# Nanobody replacements against an HPt domain-containing protein

The target was an HPt domain-containing protein from Gammaproteobacteria.

Target sequence: MIDKQKFQEIKEIMGDGFDDFIKLFLQELQADIDILQHTADFDIIHLKAHSQKSSCLLMGAIELADIFLHIEQLAKDKKNVVKLIDKLPVLLKKISQIL

Starting nanobody, numbered sequentially along the chain: EVQLVESGGGLVQPGGSLRLSCAASGGTFVNFPWGWFRQAPGKEREFVAAILIKSGGAAYADSVKGRFTISADNSKNTAYLQMNSLKPEDTAVYYCAKDFTLPNVDWGQGTLVTVSS

Folding the sequences together gives this model.
Amino acid sequence: MIDKQKFQEIKEIMGDGFDDFIKLFLQELQADIDILQHTADFDIIHLKAHSQKSSCLLMGAIELADIFLHIEQLAKDKKNVVKLIDKLPVLLKKISQIL
Amino acid sequence: EVQLVESGGGLVQPGGSLRLSCAASGGTFVNFPWGWFRQAPGKEREFVAAILIKSGGAAYADSVKGRFTISADNSKNTAYLQMNSLKPEDTAVYYCAKDFTLPNVDWGQGTLVTVSS
């Protein structure tokens, strides 16, 4: 779920800079999702999941943040993350359509 | 906690340039955005520019696009704002912030920029 109140608060802070800032956030998120879909390196997976969990929480992308939290935890234990990673593109698309 | 120190403000003529710096110390940083904001006398604080450290991508308020450039040096934990073609309406106290989407933003003390003939 997207925290719409949080997005509105960021929009109020940033004014006319909001649209460009959100585009940058989504571009970075898409780039990391692409990496996660093509790597088997658990250290890379852990690092990217930890980073994007934090960014998503700050932006109010709560559902994405929760998925990144679980990927982070599984990657730390070298457990399978494929099903969770496969959820990311759909959620990113939904968030992109709302913004 | 994170401590932020802005510098580089001063008095400059219209059309002039200034480069602001924001040095951060303390705390732990993870791919969070740097931002520059400003507050003119009698006005609310307004967004100027933001940079996403990971990609180096930047967003700007419409009033400063093409004139201001934000950058960052992660090795020095410092953000910069290059301000060109300055106008009197750019007169303000400039603040940097890190993680500025959080409710409790860690603001610096600010640096005064005065653009006047």

All structures and binding effects described here were computed, and none was measured.

## Val30Ser

Predicted binding was essentially unchanged by Val30Ser, in CDR1. Valine had rested against target Ser51, whereas serine made no lasting contact, which suggested that this packing contributed little. The starting nanobody remained the best design so far.

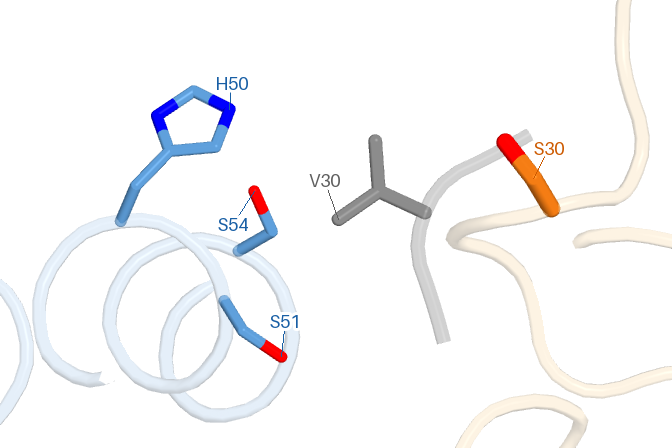
Val30Ser near target His50, Ser51 and Ser54, with the old side chain gray, the new one orange and target residues blue. Here and below, any dashes link polar atoms that lie close in one sampled model; the text follows the consensus of the predictions, so the two can differ.

## Ala59Arg

The CDR2 mutant Ala59Arg was a far poorer predicted binder. Alanine had sat against target Asp20 and Phe21, and with arginine the nanobody could not be placed reliably. Although arginine might in principle pair with Asp20, it probably needed more room than the site offered.

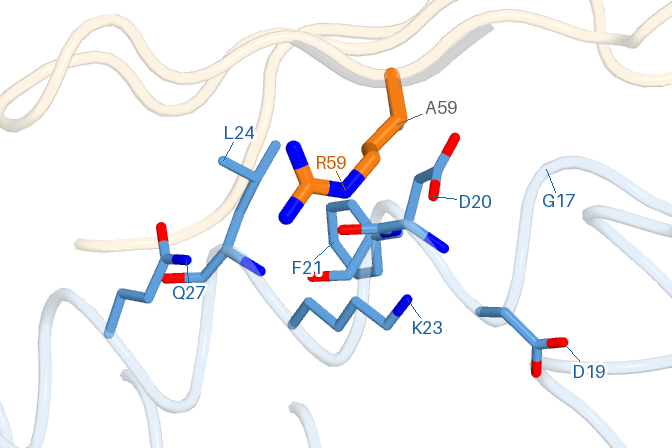
Ala59Arg laid onto the earlier design's pose, near target Asp20, Phe21 and Leu24.

## Ala50Val

Predicted affinity fell with Ala50Val, also in CDR2. The alanine methyl group had touched target Phe21, while the mutant gave no dependable complex. Valine is also hydrophobic, but its branched side chain may have crowded the ring.

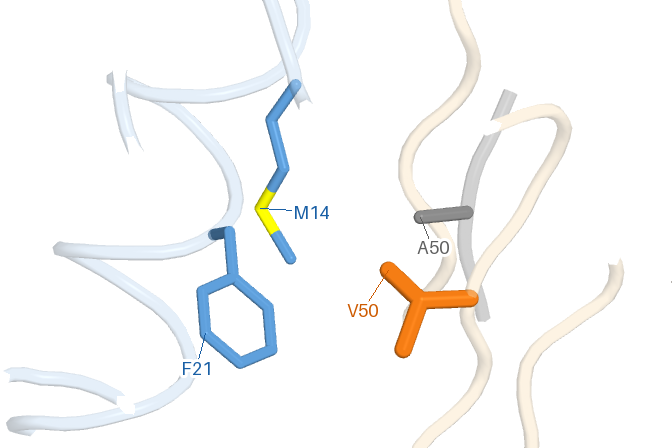
Ala50Val beside target Met14 and Phe21.

## Asn31His

Asn31His, in CDR1, came out about level in the prediction and was not kept. Asparagine had hydrogen-bonded to target Ser51, while histidine only grazed target Ser51 and Ser55. That bond therefore seemed dispensable.

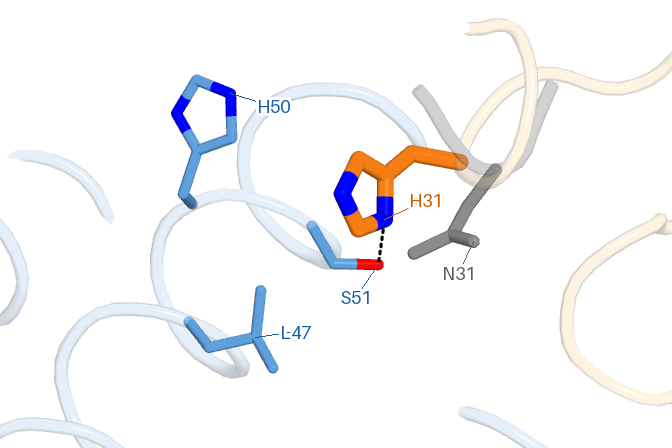
Asn31His with target Leu47, His50 and Ser51.

## Ser55Asn

Predicted binding was reduced by Ser55Asn in the binder's CDR2. Serine had lain against target Glu28 and hydrogen-bonded to it through both backbone and side chain. Asparagine can donate hydrogen bonds too, but the mutant's placement was uncertain, perhaps because the larger amide did not fit that close arrangement.

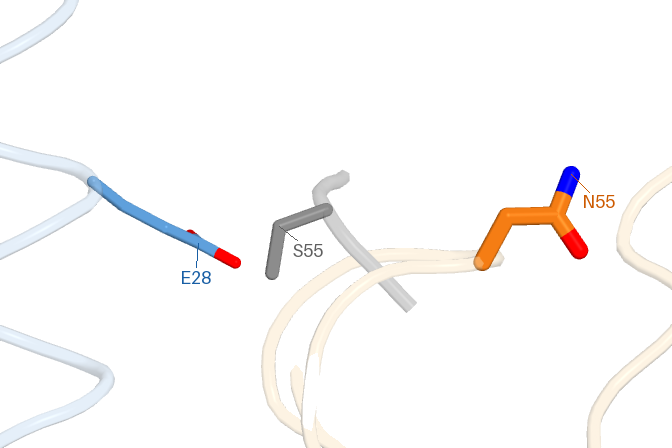
Ser55Asn superimposed on the earlier design's pose, beside target Glu28.

## Ser55Arg

Ser55Arg came out far behind in the prediction. Serine's bonds to target Glu28 gave way to a complex with no well-defined arrangement. A charge complementary to the glutamate apparently could not make up for the much longer side chain.

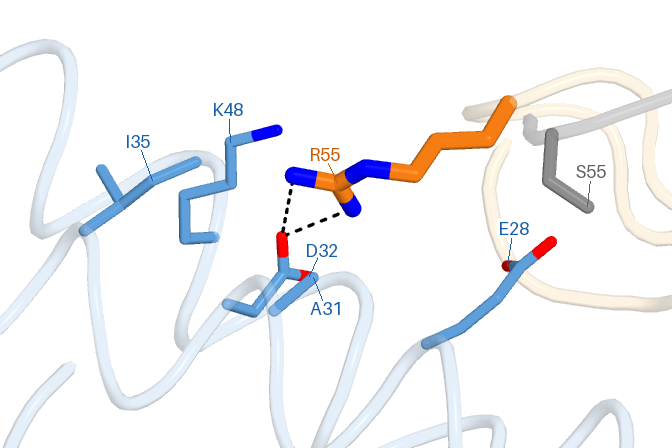
Ser55Arg near target Glu28, Asp32 and Lys48.

## Ser55His

With Ser55His, predicted affinity fell sharply. The ring replaced the hydroxyl that had bonded to target Glu28, and no trustworthy binding geometry emerged. Together with asparagine and arginine, this suggested that binder position 55 needed a small side chain.

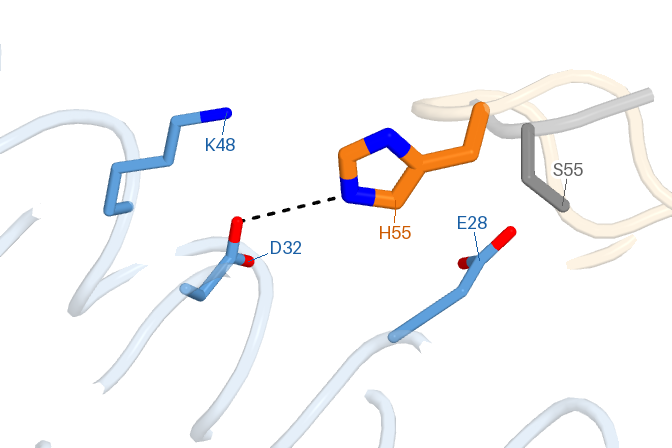
Ser55His with target Glu28, Asp32 and Lys48.

## Val30Thr

Val30Thr made no appreciable difference to predicted binding and was set aside. Threonine resembles valine in shape, yet it did not maintain the contact with target Ser51. As with serine, the loss appeared harmless.

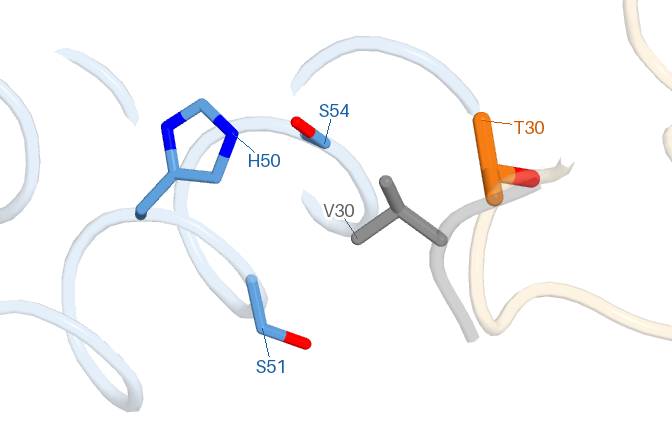
Val30Thr near target His50, Ser51 and Ser54.

## Thr101Leu

Predicted affinity held roughly steady with the CDR3 replacement Thr101Leu, which was not retained. Leucine kept the bond from its backbone to target Lys6 and the contact with target Ile10. It lost threonine's hydrogen bond to the backbone of target Leu58 but reached target Phe21, so added hydrophobic contact may have offset the loss.

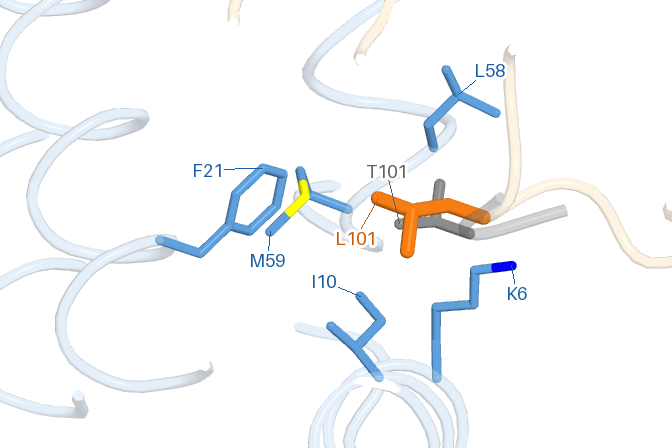
Thr101Leu among target Lys6, Ile10, Phe21 and Leu58.

## Phe32Tyr

Phe32Tyr, in CDR1, gave a poorer predicted binder. Phenylalanine had leaned on target Leu58, whereas the mutant's position on the target was unresolved. A hydroxyl at the tip of the rigid ring may have been hard to accommodate.

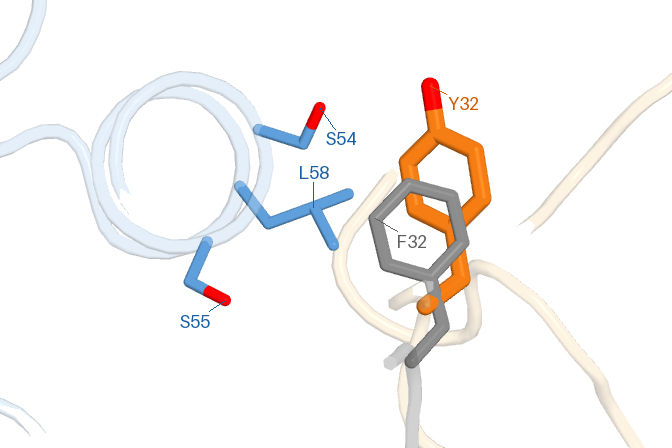
Phe32Tyr beside target Ser54, Ser55 and Leu58.

## Ala59Phe

Predicted binding was greatly reduced by Ala59Phe. Alanine had fitted against target Asp20 and Phe21, but phenylalanine yielded no reliable complex. Since an aromatic and a charged replacement had fared alike, bulk was the likely problem.

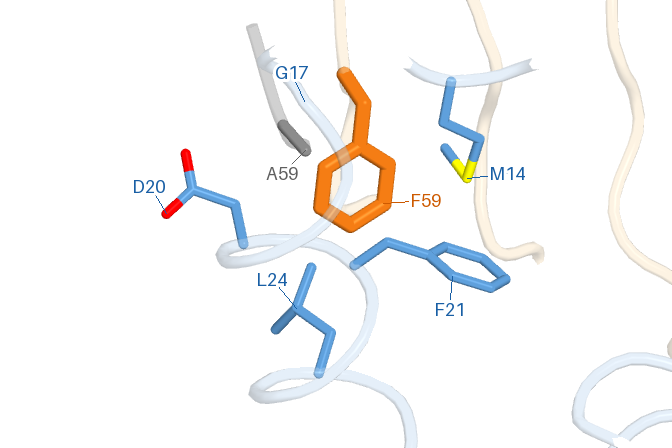
Ala59Phe near target Gly17, Asp20, Phe21 and Leu24.

## Ala58Gly

Ala58Gly, in CDR2, came out ahead in the prediction and became the best design so far. Both alanine and glycine only brushed target Leu24, and the contact changes lay elsewhere. Binder Pro33 moved from target Phe21 to target Ser54 and Leu58, and binder Leu52 exchanged target Glu28 for Phe25. Binder Lys54 lost its salt bridge to target Asp32. Glycine's backbone freedom may have let the nanobody settle differently, giving its Leu52 a more hydrophobic setting.

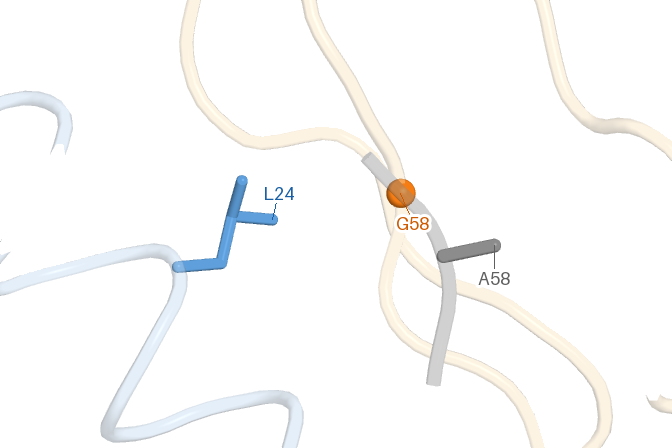
Ala58Gly beside target Leu24.

## Ala50Pro

Added to the Gly58 design, Ala50Pro made a much poorer predicted binder. Alanine had still contacted target Phe21, but the mutant could not be positioned with certainty. Proline restricts the backbone and, like valine, adds bulk close to it, which this site probably could not accept.

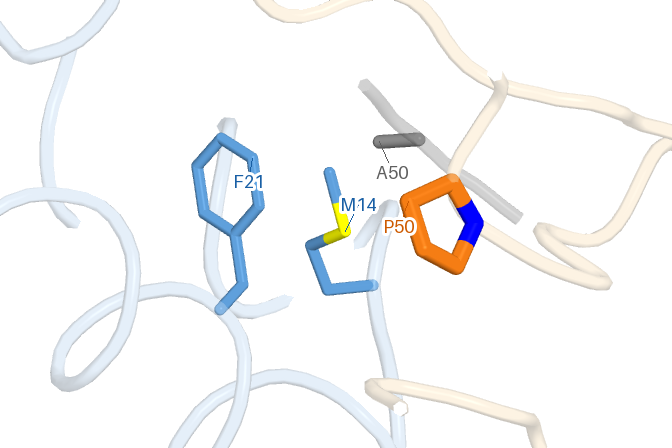
Ala50Pro with target Met14 and Phe21.

## Lys54Arg

Predicted affinity rose with Lys54Arg, in CDR2, and it joined Gly58 in the best design so far. Lysine had been making only slight contact with target Glu28. Arginine lay along that residue, hydrogen-bonded to its backbone and restored the salt bridge to target Asp32. Its long reach and broad guanidinium group plausibly suited this acidic patch, despite the nearby positive charge of target Lys48.

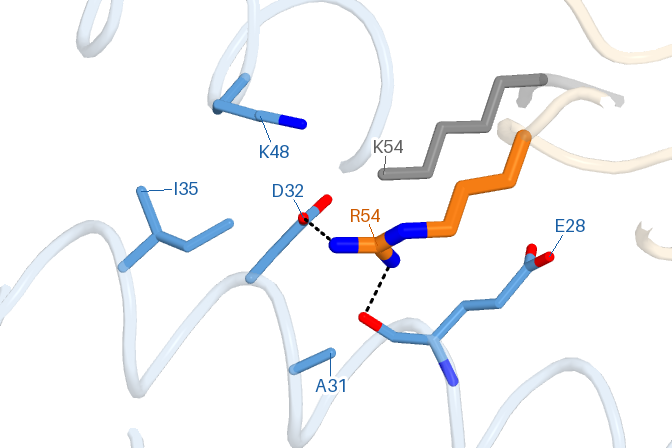
Lys54Arg near target Glu28, Asp32 and Lys48.

## Thr101Met

Thr101Met fell far behind the best design so far in the prediction. Methionine kept threonine's contacts with target Ile10, Ile13 and Leu58 and added Phe21, but the hydrogen bonds to target Lys6 and the Leu58 backbone disappeared. Binder Ile53 also parted from target Ser51, and binder Phe100 from target Leu58. The longer side chain may have disturbed the wider fit.

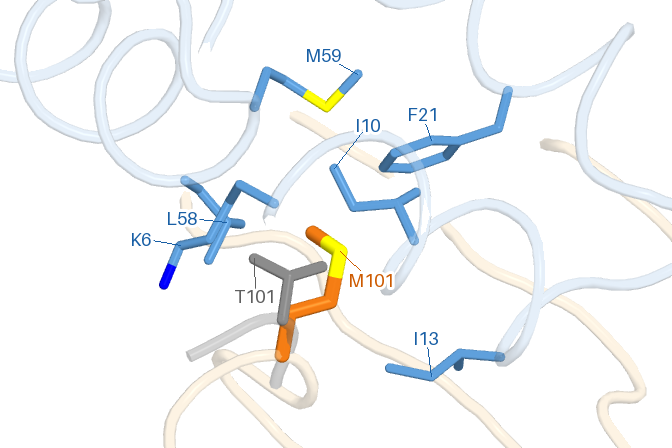
Thr101Met among target Lys6, Ile10, Ile13, Phe21 and Leu58.

## Phe32Gln

The Phe32Gln mutant was a better predicted binder, and Gln32 was carried forward with Arg54 and Gly58. In this background phenylalanine had merely skimmed target Ser54. Glutamine hydrogen-bonded to it, and the backbone of binder Asn31 gained a bond to target Ser51. A flexible amide probably matched this serine-rich surface better than a rigid ring, although tyrosine had been tried only in the starting design.

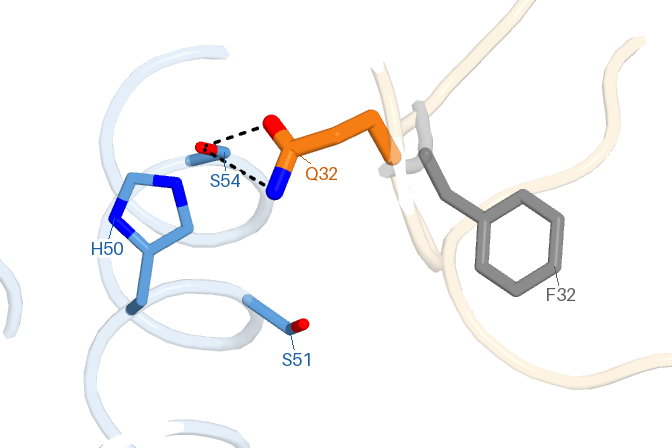
Phe32Gln near target His50, Ser51 and Ser54.

## Thr101Met again

Repeated with Gln32 present, Thr101Met greatly reduced predicted binding and was dropped. This time the backbone bond to target Lys6 survived, as did contacts with target Ile10 and Leu58, but the Ile13 contact and the bond to the Leu58 backbone were lost. Binder Asn31 lost its backbone bond to target Ser51, and binder Pro33 left target Ser54.

The Lys6 bond could not explain both methionine results, and leucine had earlier given up the Leu58 bond at no evident cost. Both methionine mutants lost contacts elsewhere, so a disturbed overall fit seemed the likelier cause.

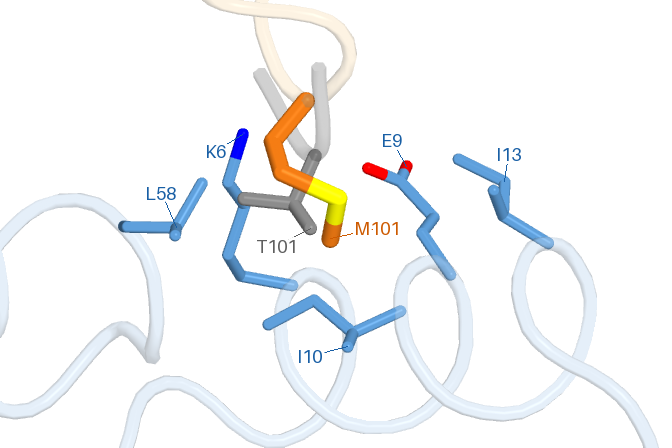
Thr101Met with target Lys6, Ile10, Ile13 and Leu58.

## The resulting design

The overall best design carried Phe32Gln, Lys54Arg and Ala58Gly. It was a far better predicted binder than the starting nanobody, and its interface was modelled with confidence.

Final sequence: EVQLVESGGGLVQPGGSLRLSCAASGGTFVNQPWGWFRQAPGKEREFVAAILIRSGGGAYADSVKGRFTISADNSKNTAYLQMNSLKPEDTAVYYCAKDFTLPNVDWGQGTLVTVSS

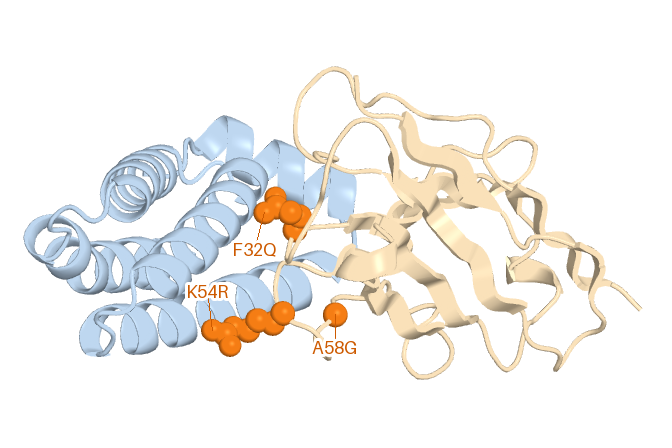
The whole final complex, with the target pale blue, the binder pale orange and the side chains that differ from the start as orange spheres.

## What the predictions favored

The predictions favored a hydrophobic center with polar contacts around it. Binder Pro33, Ala50, Leu52, Ala59 and Phe100 covered the area around target Phe21 and Leu58, and framework Phe37 and Phe47 met target Ile13 and Met14. Framework Asp62 and Lys65 bonded to target Asp16 and Asp20, respectively. Of these binder residues, only the alanines were varied, and both did best left small.

Elsewhere on the binder, predicted binding benefited from glutamine at 32 for target Ser54, arginine at 54 for target Glu28 and Asp32, and glycine at 58. Threonine at 101 combined packing with hydrogen bonding, and leucine matched it in the starting background. Serine was preferred at 55, although its bonds to target Glu28 were no longer among the final contacts. Positions 30 and 31 tolerated the replacements tried. The predictions argued against larger side chains at binder positions 50, 55 and 59, proline at 50, tyrosine at 32 and methionine at 101.